# Shaping a minibinder for a ChsH2 OB-fold domain

The target is a ChsH2 C-terminal OB-fold domain-containing protein from unclassified Bacillota, possibly just one domain of it.

Target sequence: MDKVELIHLREDVDLPYSWAAGRYGSMMLKALRDRKVILGNRCPQCNKVYVPPRVVCGPCFVPPTEMVELSPAGTLAGYSVVNYPFIDPETGLKRPVPYTYAYIKLDGCDSYLSHLVDETDPNRLYPGVPVEAVFRPDGERVGRLQDILHFRVVD

Its site spans strand residues A77 to V82, Y99 and Y101 to Y103, with loops supplying N83 to F86, Y112, P122, N123, Y126 and P127.

Our 63-residue starting binder: GRYRIYVYEEDGKPVVILERDEEEEETEEDRQNAIMMLEMNRRMFPGEPELQQQLLQLLQQLQ

Predicted complex (target, then binder):
Amino acid sequence: MDKVELIHLREDVDLPYSWAAGRYGSMMLKALRDRKVILGNRCPQCNKVYVPPRVVCGPCFVPPTEMVELSPAGTLAGYSVVNYPFIDPETGLKRPVPYTYAYIKLDGCDSYLSHLVDETDPNRLYPGVPVEAVFRPDGERVGRLQDILHFRVVD
Amino acid sequence: GRYRIYVYEEDGKPVVILERDEEEEETEEDRQNAIMMLEMNRRMFPGEPELQQQLLQLLQQLQ
């Protein structure tokens, strides 16, 4: 279950679950809304940095307790250019095509953030191409991952 | 050369296409990136059994 996918889980988790399992997730979403910052966390044992923040470092089995402000810049890791209008689970409506969904490695991060990329020419998309987050304007962010509109190719 | 991946509509159904310029040498990095992209596509479209079968067939061809 994930995200764009993760998206679905964020909304459903707000109720009884959010304060316990969503502490770090809430911190990330508040940082996006209030400060236009992507927040991750670092494991004190292996120093891996995760985005979205995790409750437990898988390899070390301890909480990654250090919150880290991440650069909005990163590189593309993988992608799919989609020309089939699948149903957007957030809206229940057909998603407009074409769109690119990708895994992004933010600078300084050891995990991937999945999100939309505004480039749809597959000849311009390759692992390692520089990308940068484009945020909703001040006053329009609501505390969701969609407060990042998409990543743009900076090259 | 590197792989490109698309999802298109044919006859009302989604179809995945994985392609590479065959005139360029395929590297192990190219194969691993294609595998990652195919796995990403499997997670993107879980309720599409015909697309899932296509994605699994492509994964088998690369492995």
């Amino acid at each position: 279950m994930d995200k764009v996918e993760l998206i679905h889980l964020r909304e459903d988790v707000d109720l009884p679950y959010s304060w316990a399992a969503g502490r770090y997730g809430s911190m990330m979403l508040k940082a996006l809304r209030d400060r236009k910052v992507i927040l991750g966390n670092r494991c004190p044992q292996c120093n891996k940095v995760y985005v979205p923040p995790r409750v437990v470092c898988g390899p070390c089995f301890v909480p990654p307790t250090e919150m880290v402000e991440l650069s909005p810049a990163g590189t593309l890791a993988g992608y799919s250019v989609v020309n089939y209008p699948f149903i957007d689970p957030e809206t229940g409506l057909k998603r407009p095509v074409p769109y690119t969904y990708a895994y992004i490695k933010l600078d300084g991060c050891d995990s991937y953030l999945s999100h939309l990329v505004d480039e749809t020419d597959p000849n311009r998309l390759y692992p390692g191409v520089p990308v940068e987050a484009v945020f909703r304007p001040d006053g329009e962010r609501v505390g969701r991952l969609q407060d990042i509109l998409h990543f743009r190719v900076v090259d | 050369g590197r792989y490109r991946i698309y999802v298109y509509e044919e006859d009302g159904k989604p179809v995945v296409i994985l392609e590479r310029d065959e005139e360029e040498e395929e590297t192990e990095e190219d194969r691993q990136n294609a595998i990652m992209m195919l796995e990403m596509n499997r997670r993107m479209f879980p309720g599409e059994p015909e697309l899932q079968q296509q994605l699994l067939q492509l994964l088998q061809q690369l492995q």

Every structure and binding effect here is a computed estimate, and nothing has been measured. Each design mutates the best binder so far, the incumbent, and is compared with it.

## Y3E

Problem: A colleague expects Y3E to weaken binding. Does the prediction agree?

Solution: Yes, it predicts weaker binding. The binder's loop residue Y3 only grazes target Y79, and with glutamate the complex cannot be modelled reliably. So faint a contact hardly explains the loss. We keep the starting design.

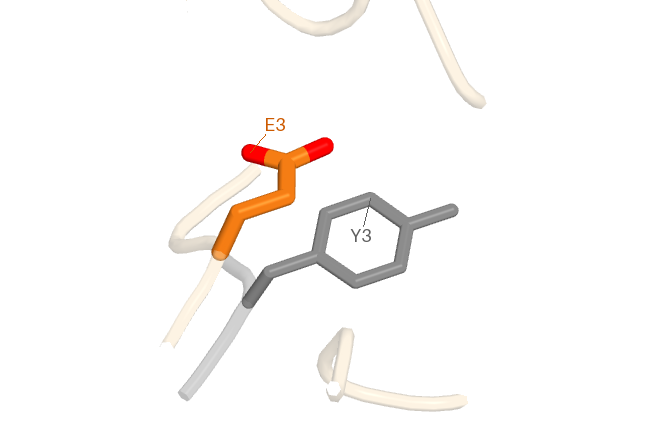
Y3E, with no target residue near enough to draw; close-ups show old side chains gray, new ones orange and target residues blue. Only one of the repeated predictions is pictured each time, with dashes for its possible hydrogen bonds; a bond that most other predictions lack is treated as absent in the text.

## R2L and Y6R

Problem: If we make R2L and Y6R, should we expect a stronger or weaker binder?

Solution: Weaker, with no dependable pose. The binder's loop residue R2 hydrogen-bonds to the target's N123 backbone and rests against Y126, while Y6, on the first strand, meets target P122. Leucine's side chain cannot make that bond, and arginine replaces a ring with a charge. Either could be responsible, and both are dropped.

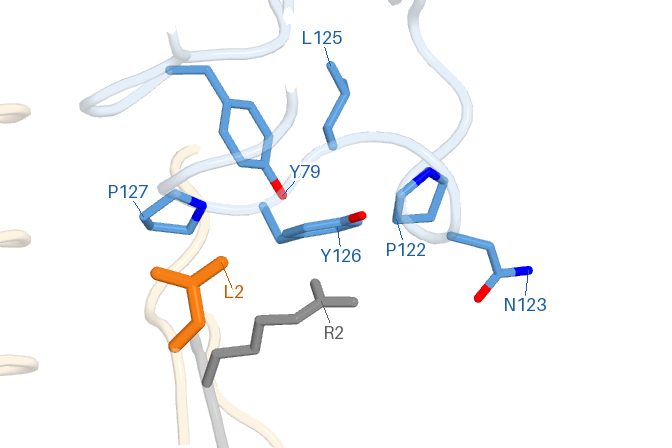
R2L with target Y79, P122, N123, L125, Y126 and P127.

## K13Q

Problem: Is K13Q predicted to strengthen or weaken binding?

Solution: To strengthen it. On the binder's second strand, lysine and glutamine alike just brush target Y84. A positive charge disappears, but the contacts do not explain the gain. K13Q joins the incumbent.

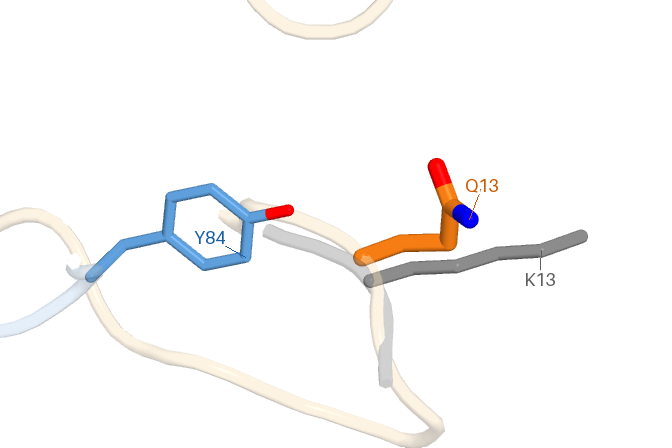
K13Q beside target Y84.

## Y6F and N41Y

Problem: Is my colleague right to expect poorer binding from Y6F with N41Y?

Solution: Yes, far poorer in the prediction, with no trustworthy pose. Binder Y6 lies against target V81 and P122. N41, on the binder's first helix, hydrogen-bonds to target S80 and the Y79 backbone, where a bulky tyrosine may not fit. This pair alone cannot apportion blame, and we discard it.

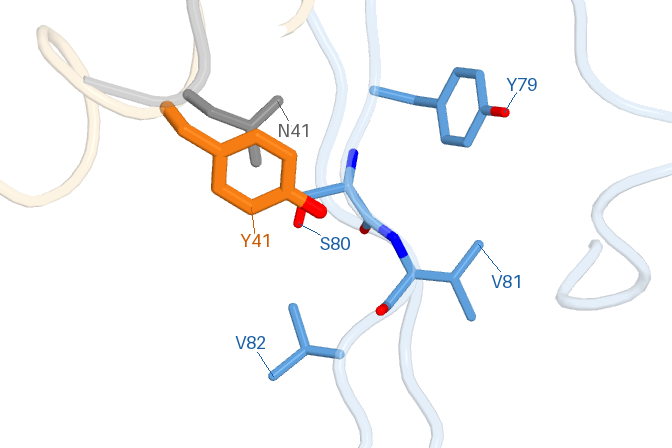
N41Y laid onto the earlier pose, with target Y79, S80, V81 and V82.

## Y6F

Problem: With Y6F alone, would you expect stronger or weaker binding?

Solution: Weaker, by the prediction, so the incumbent stands. Phenylalanine keeps the contacts with target V81 and P122, leaving the hydroxyl's apparent value unexplained. The milder loss does suggest that N41Y adds harm in the preceding design.

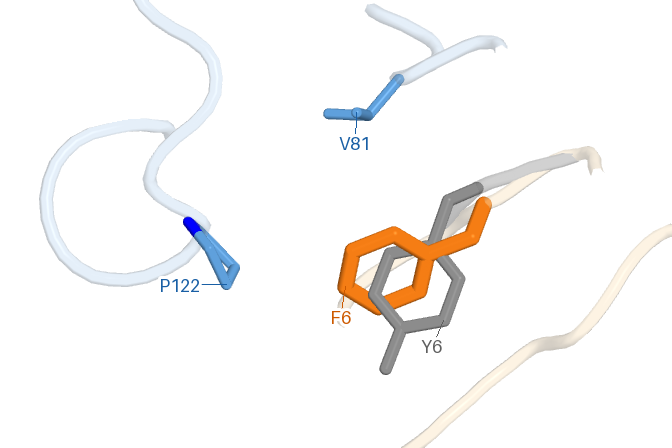
Y6F with target V81 and P122.

## Y8N

Problem: Which way does Y8N move predicted binding?

Solution: It strengthens it greatly. On the binder's first strand, Y8 leans against target N83, whereas asparagine hydrogen-bonds to it. Backbone bonds also appear from binder I5 to target V81 and binder V7 to target Y84, though binder F45 leaves target V82. A small polar partner for N83 probably lets the strands pair more closely. We carry Y8N forward.

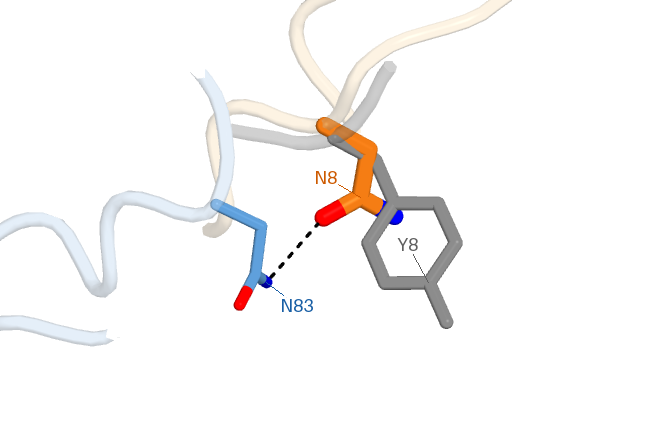
Y8N beside target N83.

## G47Q

Problem: My colleague suspects that G47Q weakens binding. What do you think?

Solution: No, predicted binding is comparable. Neither residue in this binder loop touches the target consistently, which may explain the indifference, although binder F45 regains target V82. The incumbent keeps glycine.

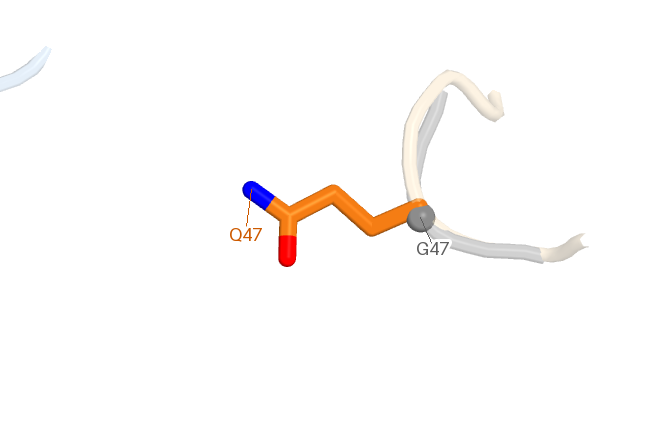
G47Q, with no target residue close enough to draw.

## I5S and V7I

Problem: Suppose we make I5S and V7I. Stronger or weaker?

Solution: Predicted to be stronger. Both sit on the binder's first strand. I5 contacts target Y79; serine instead nestles against S80 and hydrogen-bonds to it and to the Y79 backbone, preserving the backbone bond to V81. At binder position 7, isoleucine reaches target V82 as well as F86, keeping backbone bonds to V81 and N83 but losing the one to Y84.

The first helix adjusts too: binder N33 bonds to the target's A77 backbone, M36 trades target P127 for A77 and Y103, and M40 leaves target A77 and G78. Added polar bonds and fuller hydrophobic contact are both plausible causes, and we cannot separate them. Both mutations stay.

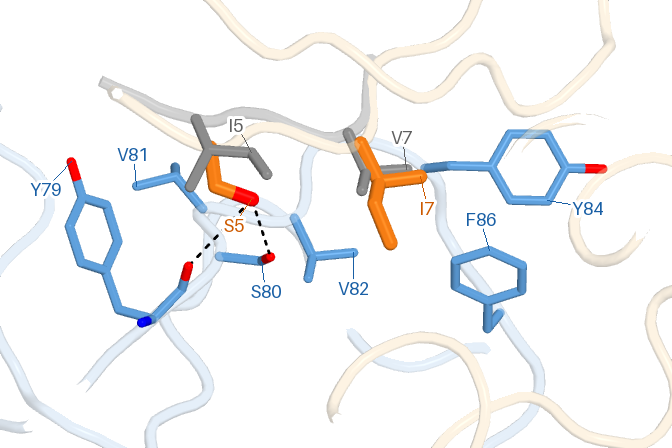
I5S and V7I with target Y79, S80, V81, V82, Y84 and F86.

## P14T

Problem: Is P14T predicted to help or hinder binding?

Solution: To hinder it severely. P14, on the binder's second strand, sits against target Y84 and F86. With threonine the binder is modelled in a different pose, where this residue hydrogen-bonds to target A21, S26 and K30. Proline's rigid ring may help secure the original arrangement, and we retain it.

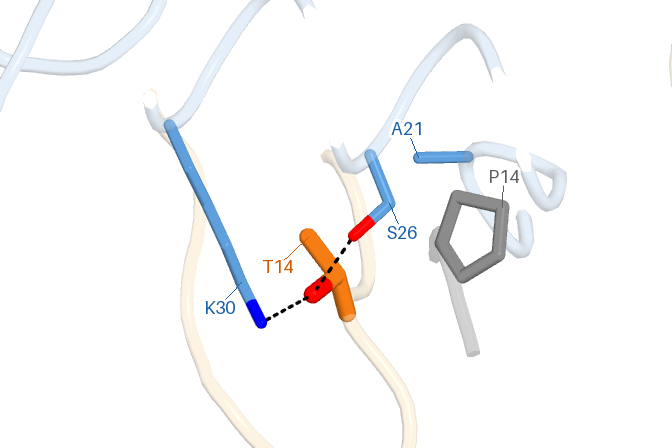
P14T, with the old binder laid onto the new pose, near target A21, S26 and K30.

## N33F and F45L

Problem: A colleague expects N33F with F45L to bind more poorly. Do you agree?

Solution: Yes, the predicted loss is large. N33, on the binder's first helix, bonds to the target's A77 backbone and touches P127. Phenylalanine gives up that bond while spreading across A77, G78, Y79, Y126 and P127. In the binder's loop, L45 meets target F86 as F45 does. The pose shifts, with binder I7 gaining target S80 and binder L51 losing F86. Broader contact evidently guarantees nothing, but neither mutation can be singled out. We reject the pair.

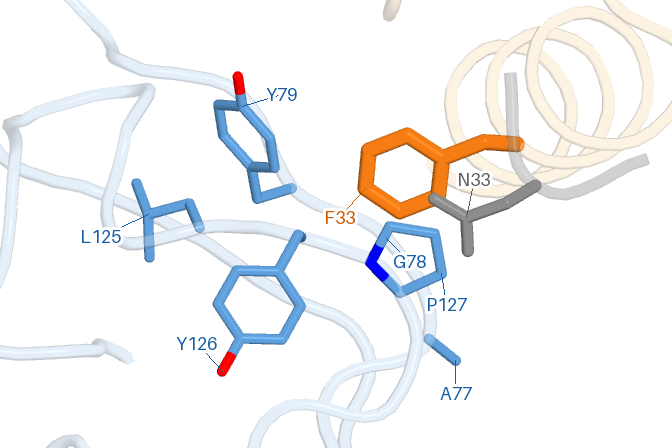
N33F with target A77, G78, Y79, L125, Y126 and P127.

## N41G

Problem: If we make N41G, do you expect a stronger or weaker binder?

Solution: Weaker, the prediction says. Glycine loses this helix position's hydrogen bond to target S80 and makes no lasting contact. Binder S5 and N33 also lose their bonds to the target's Y79 and A77 backbones. Considering N41Y too, asparagine's size and polarity both seem suited here, so it stays.

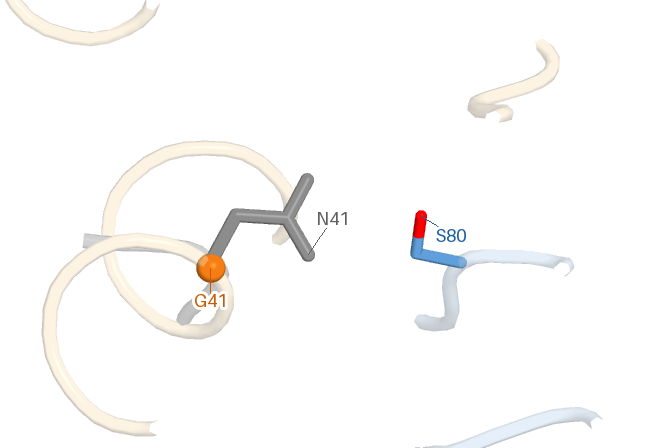
N41G beside target S80.

## Y3L and Y6I

Problem: Are Y3L and Y6I together predicted to strengthen or weaken binding?

Solution: To weaken it greatly, leaving no credible pose. In the incumbent, Y3 skims target Y79 and Y6 contacts target V81. The replacements keep hydrophobicity but lose ring and hydroxyl. Earlier losses at both positions suggest that either could matter. Neither mutation is kept.

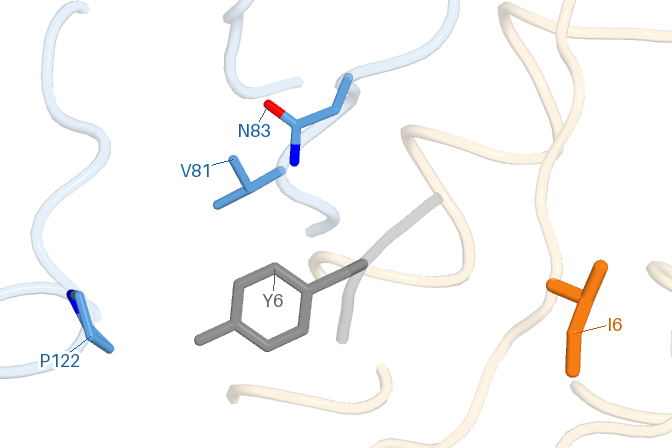
Y6I laid onto the earlier pose, with target V81, N83 and P122.

## P14M

Problem: My colleague thinks P14M will lower affinity. Is that the prediction?

Solution: Yes, a steep predicted drop, with the binder's placement uncertain. Methionine is hydrophobic but long and flexible. Together with P14T, this suggests that proline's compact shape or backbone restraint matters beside target Y84 and F86. The incumbent stands.

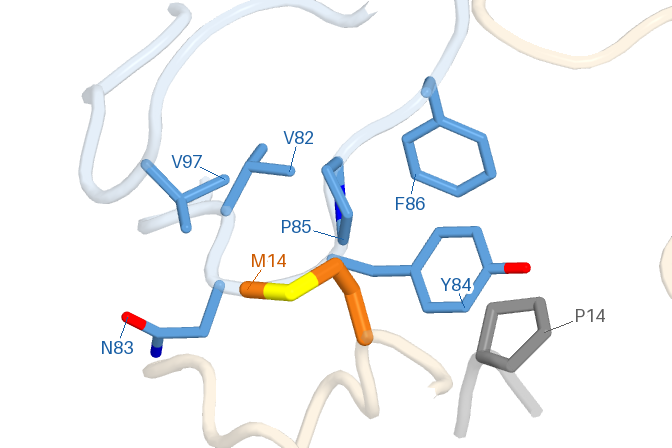
P14M laid onto the earlier pose, with target V82, N83, Y84, P85, F86 and V97.

## M36F

Problem: Would you expect M36F to make a stronger or weaker binder?

Solution: Neither; predicted binding is comparable. On the binder's first helix, phenylalanine keeps methionine's contacts with target A77, Y103 and Y112 and adds G78. Binder M40 also gains G78, but binder N33 loses its bond to the A77 backbone. These changes may cancel, and we keep methionine.

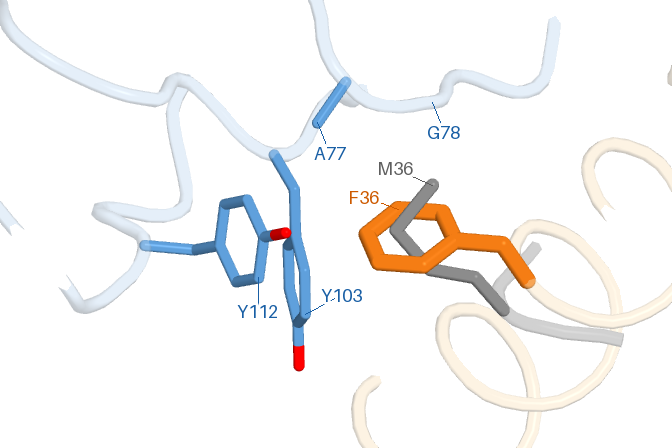
M36F with target A77, G78, Y103 and Y112.

## I7L

Problem: Does I7L raise or lower predicted affinity?

Solution: Neither appreciably. Leucine covers target V82 and F86 as isoleucine does and preserves the strand pairing. It adds a backbone bond to Y84, while binder S5 loses its bond to the target's Y79 backbone. Either isomer seems to fit, and isoleucine remains.

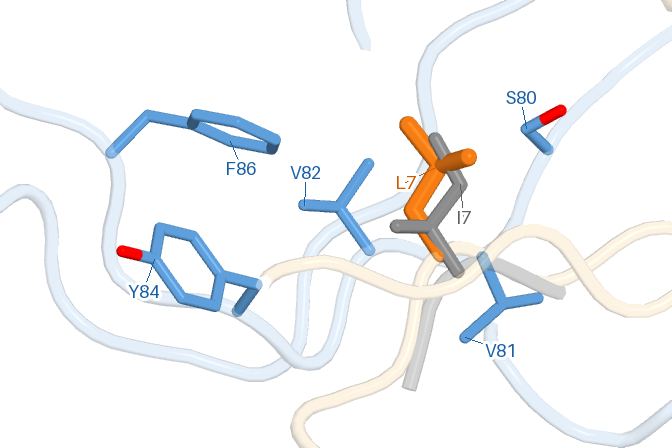
I7L with target S80, V81, V82, Y84 and F86.

## I7V and F45V

Problem: Is my colleague right to expect weaker binding from I7V with F45V?

Solution: Yes, it is predicted to be much weaker. Binder V7 still touches target V82 and F86 and adds a backbone bond to Y84; V45 still reaches F86. Binder M44 gains target V82, while S5 loses its bond to the Y79 backbone. Shrinking both side chains may underfill the space around F86, though their shares are unknown. We discard both.

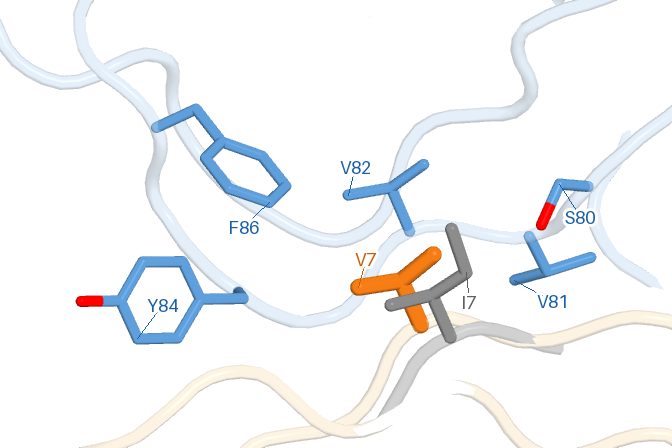
I7V with target S80, V81, V82, Y84 and F86.

## What this target wants from a binder

The best design carries I5S, V7I, Y8N and K13Q. It is predicted to bind far better than the start, with a confidently modelled interface.

Final sequence: GRYRSYINEEDGQPVVILERDEEEEETEEDRQNAIMMLEMNRRMFPGEPELQQQLLQLLQQLQ

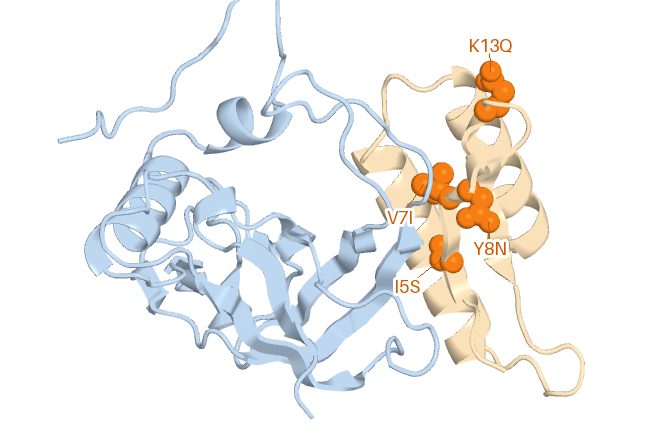
The final complex, target pale blue and binder pale orange, with side chains that differ from the start as orange spheres.

The predictions favor a binder strand paired with the target's backbone at V81 and N83. Its clearest gain is asparagine at position 8, facing N83. Serine at 5, tested only alongside V7I, joins N41 in hydrogen-bonding to target S80.

They also favor hydrophobic cover for target F86: isoleucine or leucine at 7, proline at 14 and probably phenylalanine at 45, whose replacements come only in pairs. Along the binder's helix, N33 bonds to the target's A77 backbone, position 36 accepts methionine or phenylalanine, and the untested M37, M40 and M44 cover the target's strands.

Glutamine is preferred to lysine at 13, and tyrosines at 3 and 6 are best retained, for reasons the contacts leave unclear. The predictions argue against replacing P14, removing or greatly enlarging the N41 side chain, and shrinking positions 7 and 45 together.